Biochemist: A lysine on one of the target's strands sits right against the starting nanobody. What are the two proteins?

Structural biologist: The target is a Mutator-family transposase from Candidatus Venteria ishoeyi, possibly just one domain. All structures and outcomes here are computed, with no experimental test behind them.

Biochemist: I'll number each chain sequentially, without an antibody scheme.

Target: MPSSSTSSKEFARRLDSHPALKARMESILNLVEGVGNDVKKADEAERQAIEELRRMGNEVLTDWASQRLVRSEEELRVSQPKVQRSGEKKFYWHTTFGKIAIVEPVFRQPGKCFRPF

Starting nanobody: QVQLQESGGGLVQAGGSLRLSCAASGSISDIIATDWDRQAPGKQRELVATIIINGITLYADSVKGRFTISRDNAKNTVYLQMNSLKPEDTAVYYCNAFTFKWDGPPDSYWGQGTQVTVSS

In silico complex, binder last:
Amino acid sequence: MPSSSTSSKEFARRLDSHPALKARMESILNLVEGVGNDVKKADEAERQAIEELRRMGNEVLTDWASQRLVRSEEELRVSQPKVQRSGEKKFYWHTTFGKIAIVEPVFRQPGKCFRPF
Amino acid sequence: QVQLQESGGGLVQAGGSLRLSCAASGSISDIIATDWDRQAPGKQRELVATIIINGITLYADSVKGRFTISRDNAKNTVYLQMNSLKPEDTAVYYCNAFTFKWDGPPDSYWGQGTQVTVSS
């Protein structure tokens, strides 16, 4: 097996850079272990798991979109070196996991507006 | 349903600092973004700062470098640290939370506001 696995220390470091996902994983583990709210009925456990997974999906897409914006900004700087960052804009993107909040950089060159999405 | 309570406003001299708090309760797990807005007398409400669920922030140009928005998840509280205050920062400051929904438009919830007065 290739050595693509992450050590526990490396995994913890990676997770720290995604605080919403880290908090979500802790919440899911608490559900499994009964920490803070000992759910005893299977249908209630299923409902809570569905809610946690819905929130996790929202957070995954938020982090993916945020990281995609960083990469797209770097690509834009290379391909369009005259373009300058002129601000930021918040908007909400409708997804299967509800709306996600995104902070998107806005770029200017006379007569053009560039956005990654 | 989300309830928001602002605190920390007051009277301060120009150049001073204040920290505003926005404590959230209720369905707080559904919050995907929290804003601080302000409204000065006779003016329209304007966005001051935003923090989204993954910690990324946005600031109005007029406050960049002076104000910092942050969140303490353990206390379910969003803060606005306001430094180098100017008389033009005088306003009622409002906390506004946006909630995730599966269908339909997102709901937003407002606190009742806290007055910040900056004397020259």

That lysine is the target's Lys90. The starting design is our first template, meaning the best so far. What do Thr50→Tyr/Leu58→Arg, both in the binder's CDR2 loop, do?

Structural biologist: Predicted affinity decreases sharply, and no reliable binding arrangement emerges. Thr50 rests against the target's Lys90, while Leu58 lies across its Glu88, Lys89, Lys90 and Val103. Tyrosine may crowd the spot, and arginine may be repelled by the lysines.

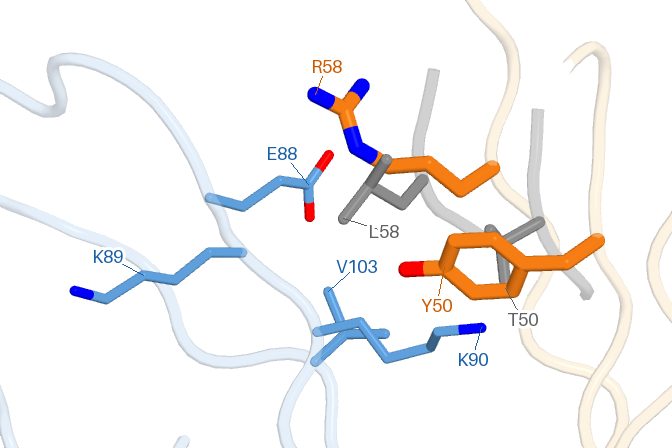
Leu58→Arg/Thr50→Tyr beside the target's Glu88, Lys89, Lys90 and Val103, with old side chains gray, new ones orange and target residues blue. The close-ups each come from a single predicted structure, whose polar contacts are dashed; a bond that most other predictions lack is treated as absent in the text.

Biochemist: What about Ser29→Gly/Asp35→Ala/Leu58→Trp/Tyr59→Trp, spanning CDR1 and CDR2?

Structural biologist: That variant comes out far behind in the prediction, with its placement uncertain. Alanine cannot keep Asp35's salt bridge to the target's Lys90, and glycine removes the side chain touching its Arg55. The tryptophans add bulk near its Glu88. Any of these could contribute.

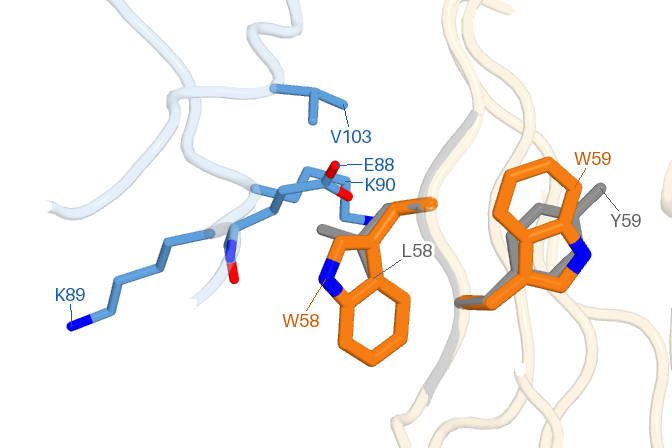
Leu58→Trp/Tyr59→Trp overlaid on the template's pose, near the target's Glu88, Lys89, Lys90 and Val103.

Biochemist: And Asp35→Thr/Thr50→Pro/Phe98→Ser/Pro106→Val, across all the CDRs?

Structural biologist: They are predicted to diminish binding greatly, leaving no dependable complex. Both Asp35 and Thr50 meet the target's Lys90, and proline may distort the binder's strand. In CDR3, serine gives up the ring lying against the target's Tyr92, and valine replaces the proline touching its Lys99.

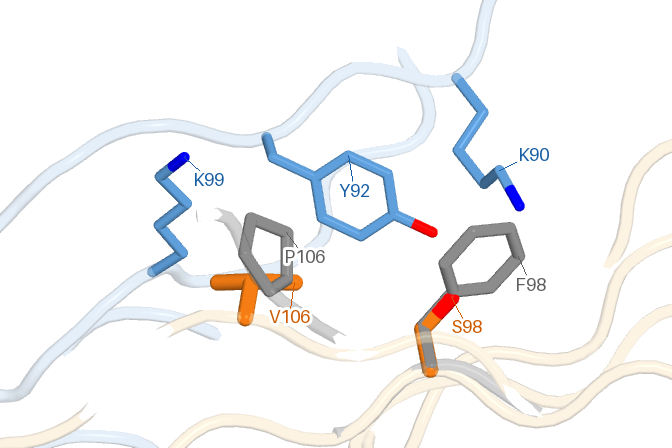
Pro106→Val/Phe98→Ser superimposed on the template's pose, with the target's Lys90, Tyr92 and Lys99.

Biochemist: How do Asn54→Asp/Ile56→Thr/Leu58→Phe/Pro106→Gly fare?

Structural biologist: Far behind in the prediction, without a settled docking. In CDR2, Asn54 hydrogen-bonds to the target's Asp63 and Ser66, so aspartate would put like charges together. Ile56 and Leu58 cover the target's Val103, which a polar threonine and a rigid ring may do less well.

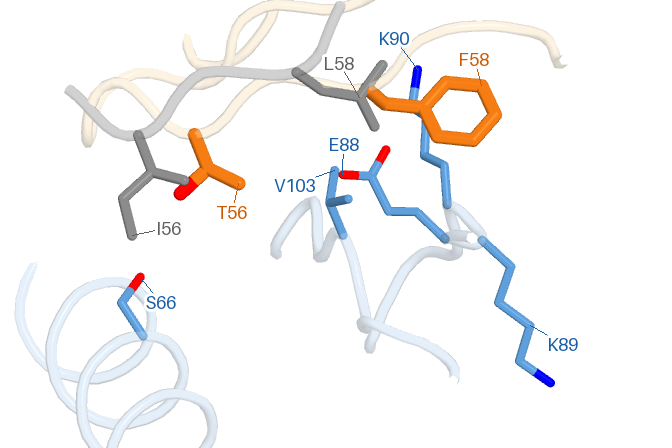
Leu58→Phe/Ile56→Thr near the target's Ser66, Glu88, Lys90 and Val103.

Biochemist: What happens with Asp30→Gly/Pro105→Glu, in CDR1 and CDR3?

Structural biologist: Predicted affinity increases, and this becomes the template. Asp30's salt bridge to the target's Arg55 disappears, and Glu105 finds no consistent partner. The binder's Ser29 and Pro106 also lose close contact, but its Asp107 gains a salt bridge to the target's Lys99. The contacts don't clearly explain the net gain.

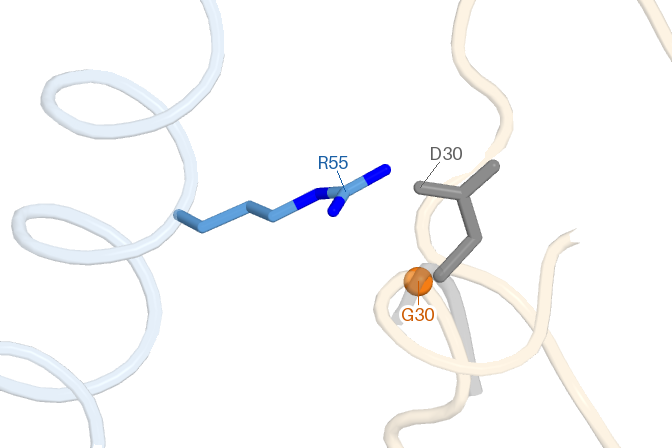
Asp30→Gly beside the target's Arg55.

Biochemist: Then Ser29→Trp/Gly30→Asp/Ala33→Trp/Thr50→Ser, mostly in CDR1?

Structural biologist: These are predicted to boost binding, and all carry forward. Trp29 loses serine's hydrogen bond to the target's Arg55 and only grazes its Arg24, but Asp30 restores the Arg55 salt bridge. Trp33 spreads over the target's Tyr92, Lys99 and Ala101, which alanine hardly reached, while the binder's Ile32 loses its contacts there. Ser50 hydrogen-bonds to the target's Lys90. Better coverage of the strands plausibly helps, though no edit is isolated.

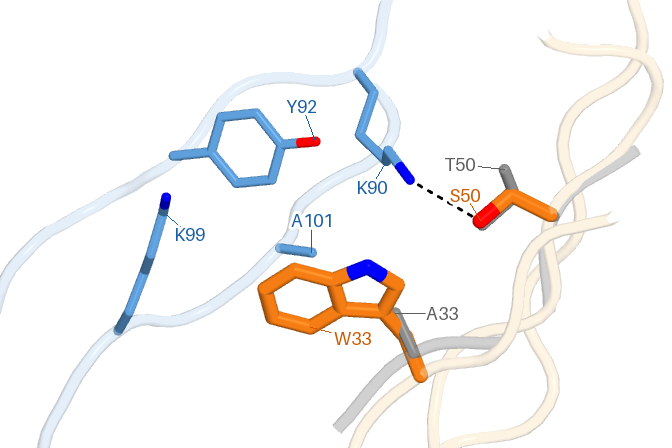
Ala33→Trp/Thr50→Ser with the target's Lys90, Tyr92, Lys99 and Ala101.

Biochemist: What of Asp30→Arg/Phe100→Leu?

Structural biologist: Predicted affinity decreases steeply, and the binder's position becomes unclear. Arginine would face the target's Arg55, turning attraction into likely repulsion. Leucine also shrinks the CDR3 side chain lying against the target's helix at Arg54, Arg55 and Asn58.

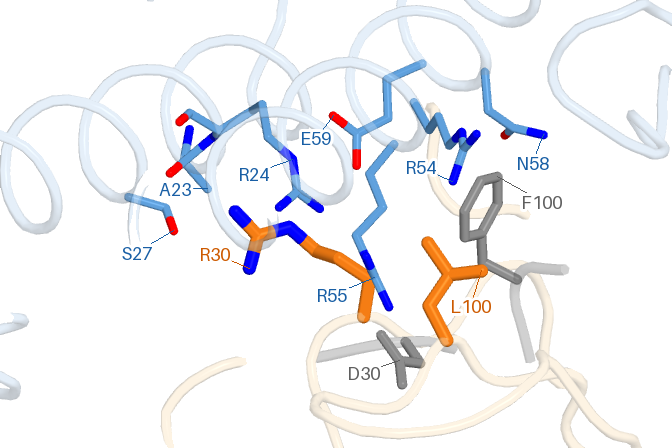
Phe100→Leu/Asp30→Arg laid over the template's pose, near the target's Arg54, Arg55 and Asn58.

Biochemist: And Asp35→Val/Glu105→Asp?

Structural biologist: The pair comes out well behind in the prediction, with no trustworthy complex. Valine cannot pair with the charge of the target's Lys90. In this template Glu105 forms a salt bridge with the target's Lys99, which the shorter aspartate may struggle to reach.

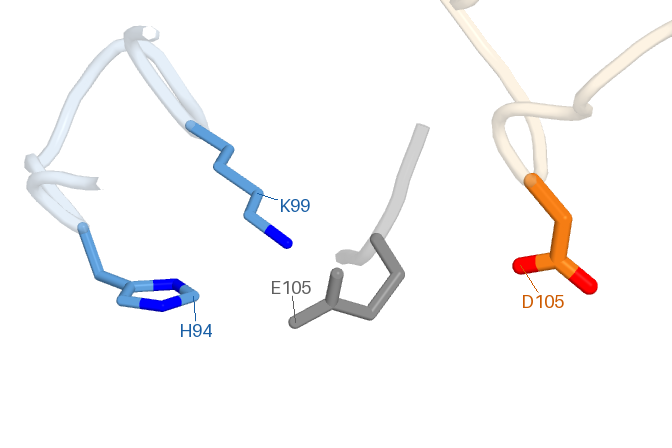
Glu105→Asp overlaid on the template's pose, beside the target's His94 and Lys99.

Biochemist: How about Ile53→Val/Phe100→Leu?

Structural biologist: They are predicted to diminish binding, though the complex holds. In CDR2, Val53 keeps isoleucine's contact with the target's Glu59 but loses its Ala20. Leu100 touches the same helix residues as phenylalanine, yet the binder's Trp102 loses its backbone hydrogen bond to the target's Gly98. Since leucine permits docking here, Arg30 looks the likelier cause of the earlier collapse.

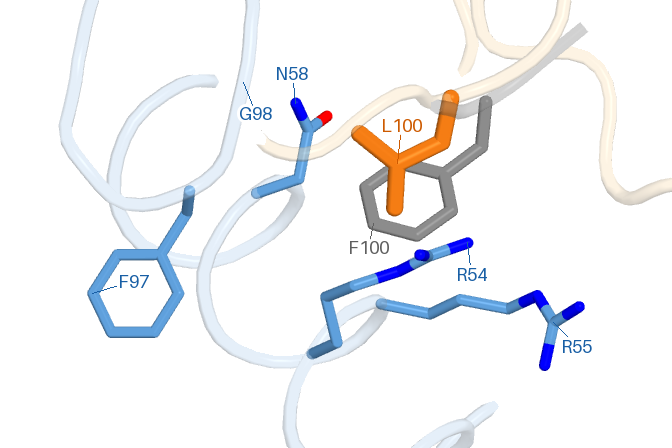
Phe100→Leu among the target's Arg54, Arg55, Asn58, Phe97 and Gly98.

Biochemist: What do Ser50→Ala/Tyr59→Gln do?

Structural biologist: Predicted affinity decreases greatly, and docking is unresolved. Alanine lacks the hydroxyl that bonds to the target's Lys90. Tyr59 only brushes the target's Glu88, so the lost hydroxyl is the more obvious suspect.

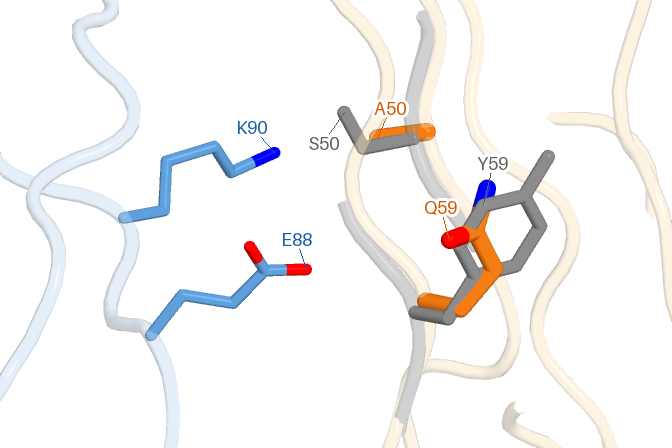
Ser50→Ala/Tyr59→Gln superimposed on the template's pose, with the target's Glu88 and Lys90.

Biochemist: And Trp29→Leu/Ile52→Leu/Leu58→Ile/Pro106→Ile?

Structural biologist: This variant falls far behind in the prediction and has no convincing placement. Trp29 and Ile52 touch the target only lightly, while Leu58 covers its Glu88 to Lys90 stretch and Pro106 meets its Lys99. Everything stays hydrophobic, so shape may matter, but the contacts single out no cause.

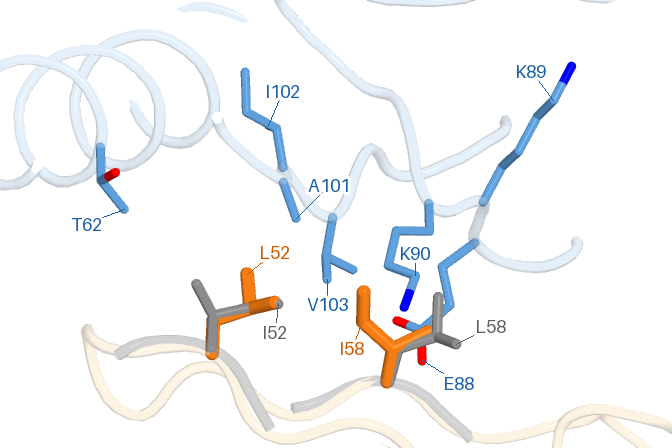
Leu58→Ile/Ile52→Leu laid over the template's pose, near the target's Glu88, Lys90, Ala101 and Val103.

Biochemist: What about Ser50→Glu/Pro106→Asp?

Structural biologist: They are predicted to diminish binding severely, with no clear docking. Acids might seem suited to the target's Lys90 and Lys99, but the binder's Asp35 and Glu105 already pair with those. Glutamate may be too long for serine's place, and losing proline may loosen CDR3.

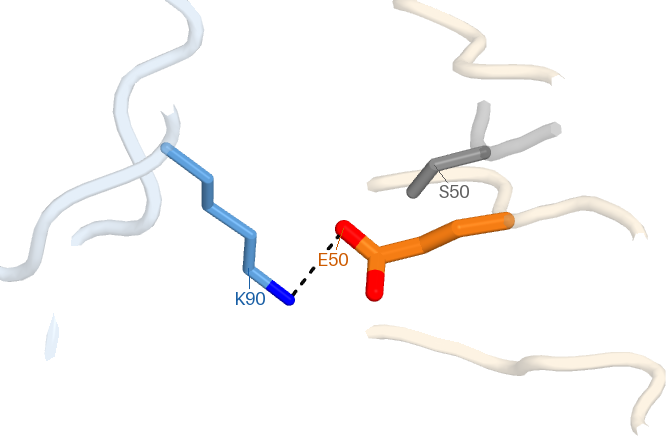
Ser50→Glu beside the target's Lys90.

Biochemist: How do Trp33→Tyr/Leu58→Pro/Tyr59→Gly/Phe100→Thr compare?

Structural biologist: They come out far behind in the prediction, which cannot place the binder reliably. Tyrosine offers less surface to the target's Tyr92, Lys99 and Ala101, and threonine much less to its helix around Arg54. Proline followed by glycine may also disrupt the binder's strand.

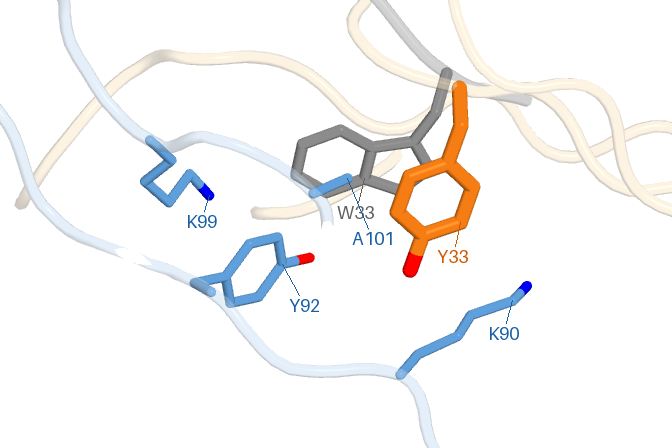
Trp33→Tyr with the target's Lys90, Tyr92, Lys99 and Ala101.

Biochemist: And Asp35→Arg/Tyr59→Gln?

Structural biologist: Predicted affinity decreases heavily, and the arrangement is again uncertain. Arginine swaps the salt bridge to the target's Lys90 for a like charge. Every variant replacing Asp35 has fared this way, suggesting the acid matters, though each carries other edits.

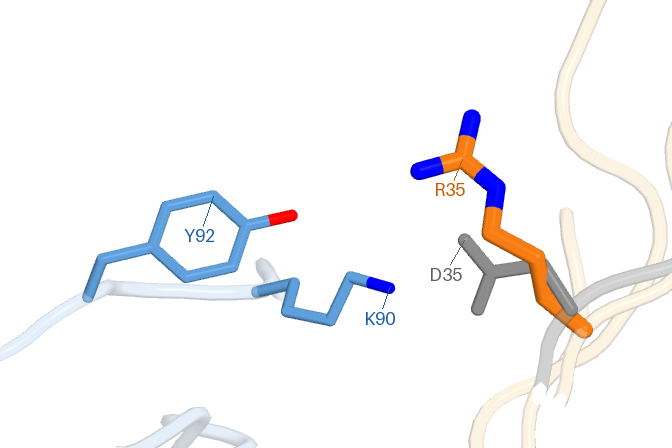
Asp35→Arg overlaid on the template's pose, beside the target's Lys90 and Tyr92.

Biochemist: What happens with Tyr59→Gln/Phe100→Trp?

Structural biologist: The pair comes out ahead in the prediction and becomes the template. Trp100 keeps phenylalanine's contacts with the target's Arg54, Arg55 and Asn58, extends to its Glu51, and hydrogen-bonds to its Phe97 backbone, as an indole NH can. The binder's Trp29 also settles against the target's Pro19 and Ala20, and its Ile52 against Ala101. Gln59 still just skims the target's Glu88, so tryptophan probably drives the gain.

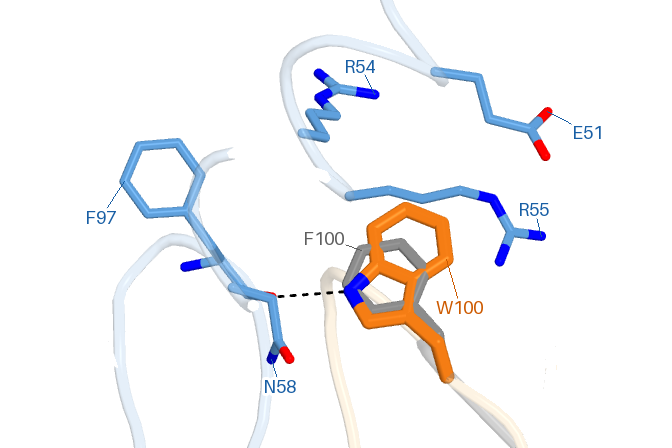
Phe100→Trp among the target's Glu51, Arg54, Arg55, Asn58 and Phe97.

Biochemist: Then Ile32→Val/Trp102→Phe?

Structural biologist: They are predicted to diminish binding. Val32 stays at the margin, near the target's Asn58. Phe102 still leans on the target's Arg54, but the backbone hydrogen bond to its Gly98 goes, perhaps because the smaller ring seats CDR3 differently. The binder's Trp29 also leaves the target's Pro19, Ala20 and Ala23.

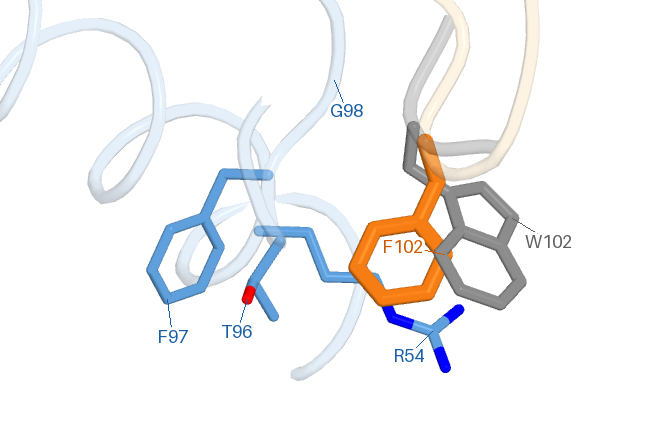
Trp102→Phe near the target's Arg54, Thr96, Phe97 and Gly98.

Biochemist: What of Asp30→Ser/Trp100→Phe?

Structural biologist: Predicted affinity decreases sharply, with no dependable docking. Serine cannot form the salt bridge to the target's Arg55, nor phenylalanine the hydrogen bond to its Phe97 backbone. Earlier templates manage without either, so the size of the drop isn't fully explained.

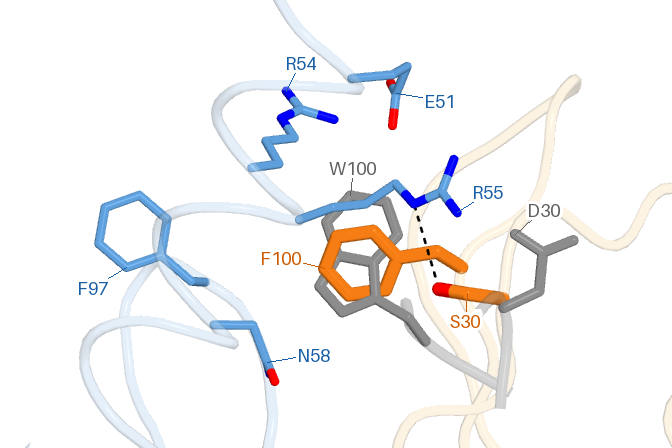
Trp100→Phe/Asp30→Ser with the target's Glu51, Arg54, Arg55, Asn58 and Phe97.

Biochemist: And Ile52→Val/Asn54→Leu?

Structural biologist: That variant lands far behind in the prediction, its placement unresolved. Leucine cannot make Asn54's hydrogen bonds to the target's Asp63 and Ser66, and valine may fill less of the space over its Ala101 and Val103.

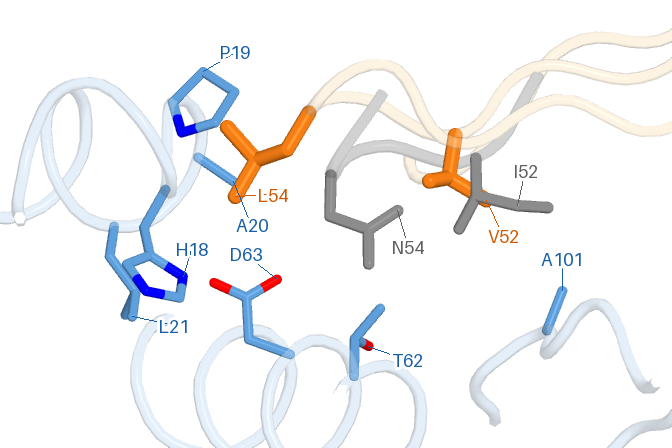
Asn54→Leu/Ile52→Val superimposed on the template's pose, near the target's Ala20, Thr62, Asp63 and Ala101.

Biochemist: How do Ile52→Leu/Ile53→Leu fare?

Structural biologist: They are predicted to diminish binding greatly, although the binder still docks. Leu52 keeps the target's Ala101 and Val103 and adds its Ile102; Leu53 keeps its Ala20 and adds its Glu59. However, the binder's Trp29 loses the target's Pro19, Ala20 and Ala23. Altered branching may shift the fit, so added contacts need not help.

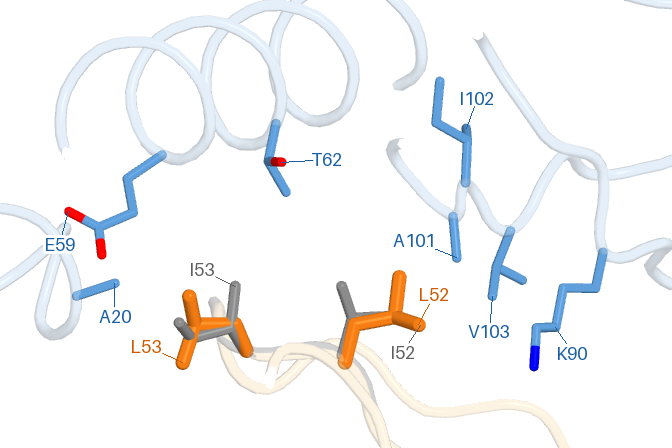
Ile52→Leu/Ile53→Leu with the target's Ala20, Glu59, Ala101, Ile102 and Val103.

Biochemist: Which design is best overall?

Structural biologist: The template carrying Ser29→Trp/Ala33→Trp/Thr50→Ser/Tyr59→Gln/Phe100→Trp/Pro105→Glu relative to the start. It comes out far ahead of the starting design in the prediction, with a confidently modelled interface.

Final nanobody: QVQLQESGGGLVQAGGSLRLSCAASGSIWDIIWTDWDRQAPGKQRELVASIIINGITLQADSVKGRFTISRDNAKNTVYLQMNSLKPEDTAVYYCNAFTWKWDGEPDSYWGQGTQVTVSS

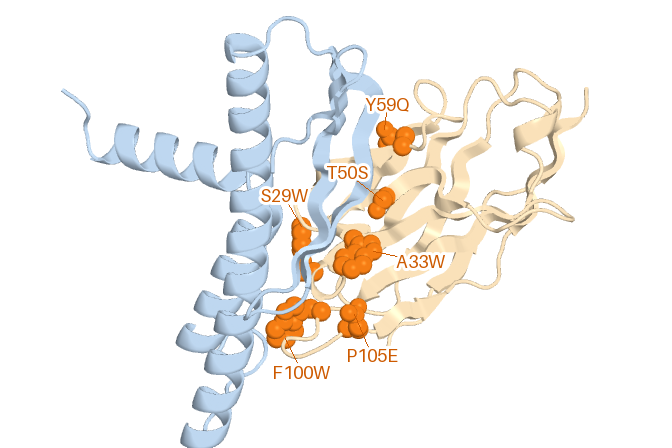
The final complex, with the target pale blue, the binder pale orange and side chains differing from the start as orange spheres.

Biochemist: So what does this target want from a binder?

Structural biologist: The predictions favor broad aromatic side chains: the binder's Trp29 on the target's Pro19, Ala20 and Ala23, Trp33 over the strands around Tyr92, and Trp100 and Trp102 by Arg54, with hydrogen bonds to the target's loop backbone.

They favor acids facing the target's positive charges: Asp35 for Lys90, Glu105 for Lys99 and, less strictly, Asp30 for Arg55. CDR2 does best with small, polar Ser50 at the target's Lys90, neutral Asn54 at its Asp63 and Ser66, and the original aliphatic shapes of Ile52, Ile53, Ile56 and Leu58. Pro106 is worth keeping too.

They disfavor arginine opposite those positive charges, large residues at binder position 50, smaller replacements for the tryptophans, and even conservative hydrophobic swaps in CDR2. Because the edits come in groups, each preference remains an inference.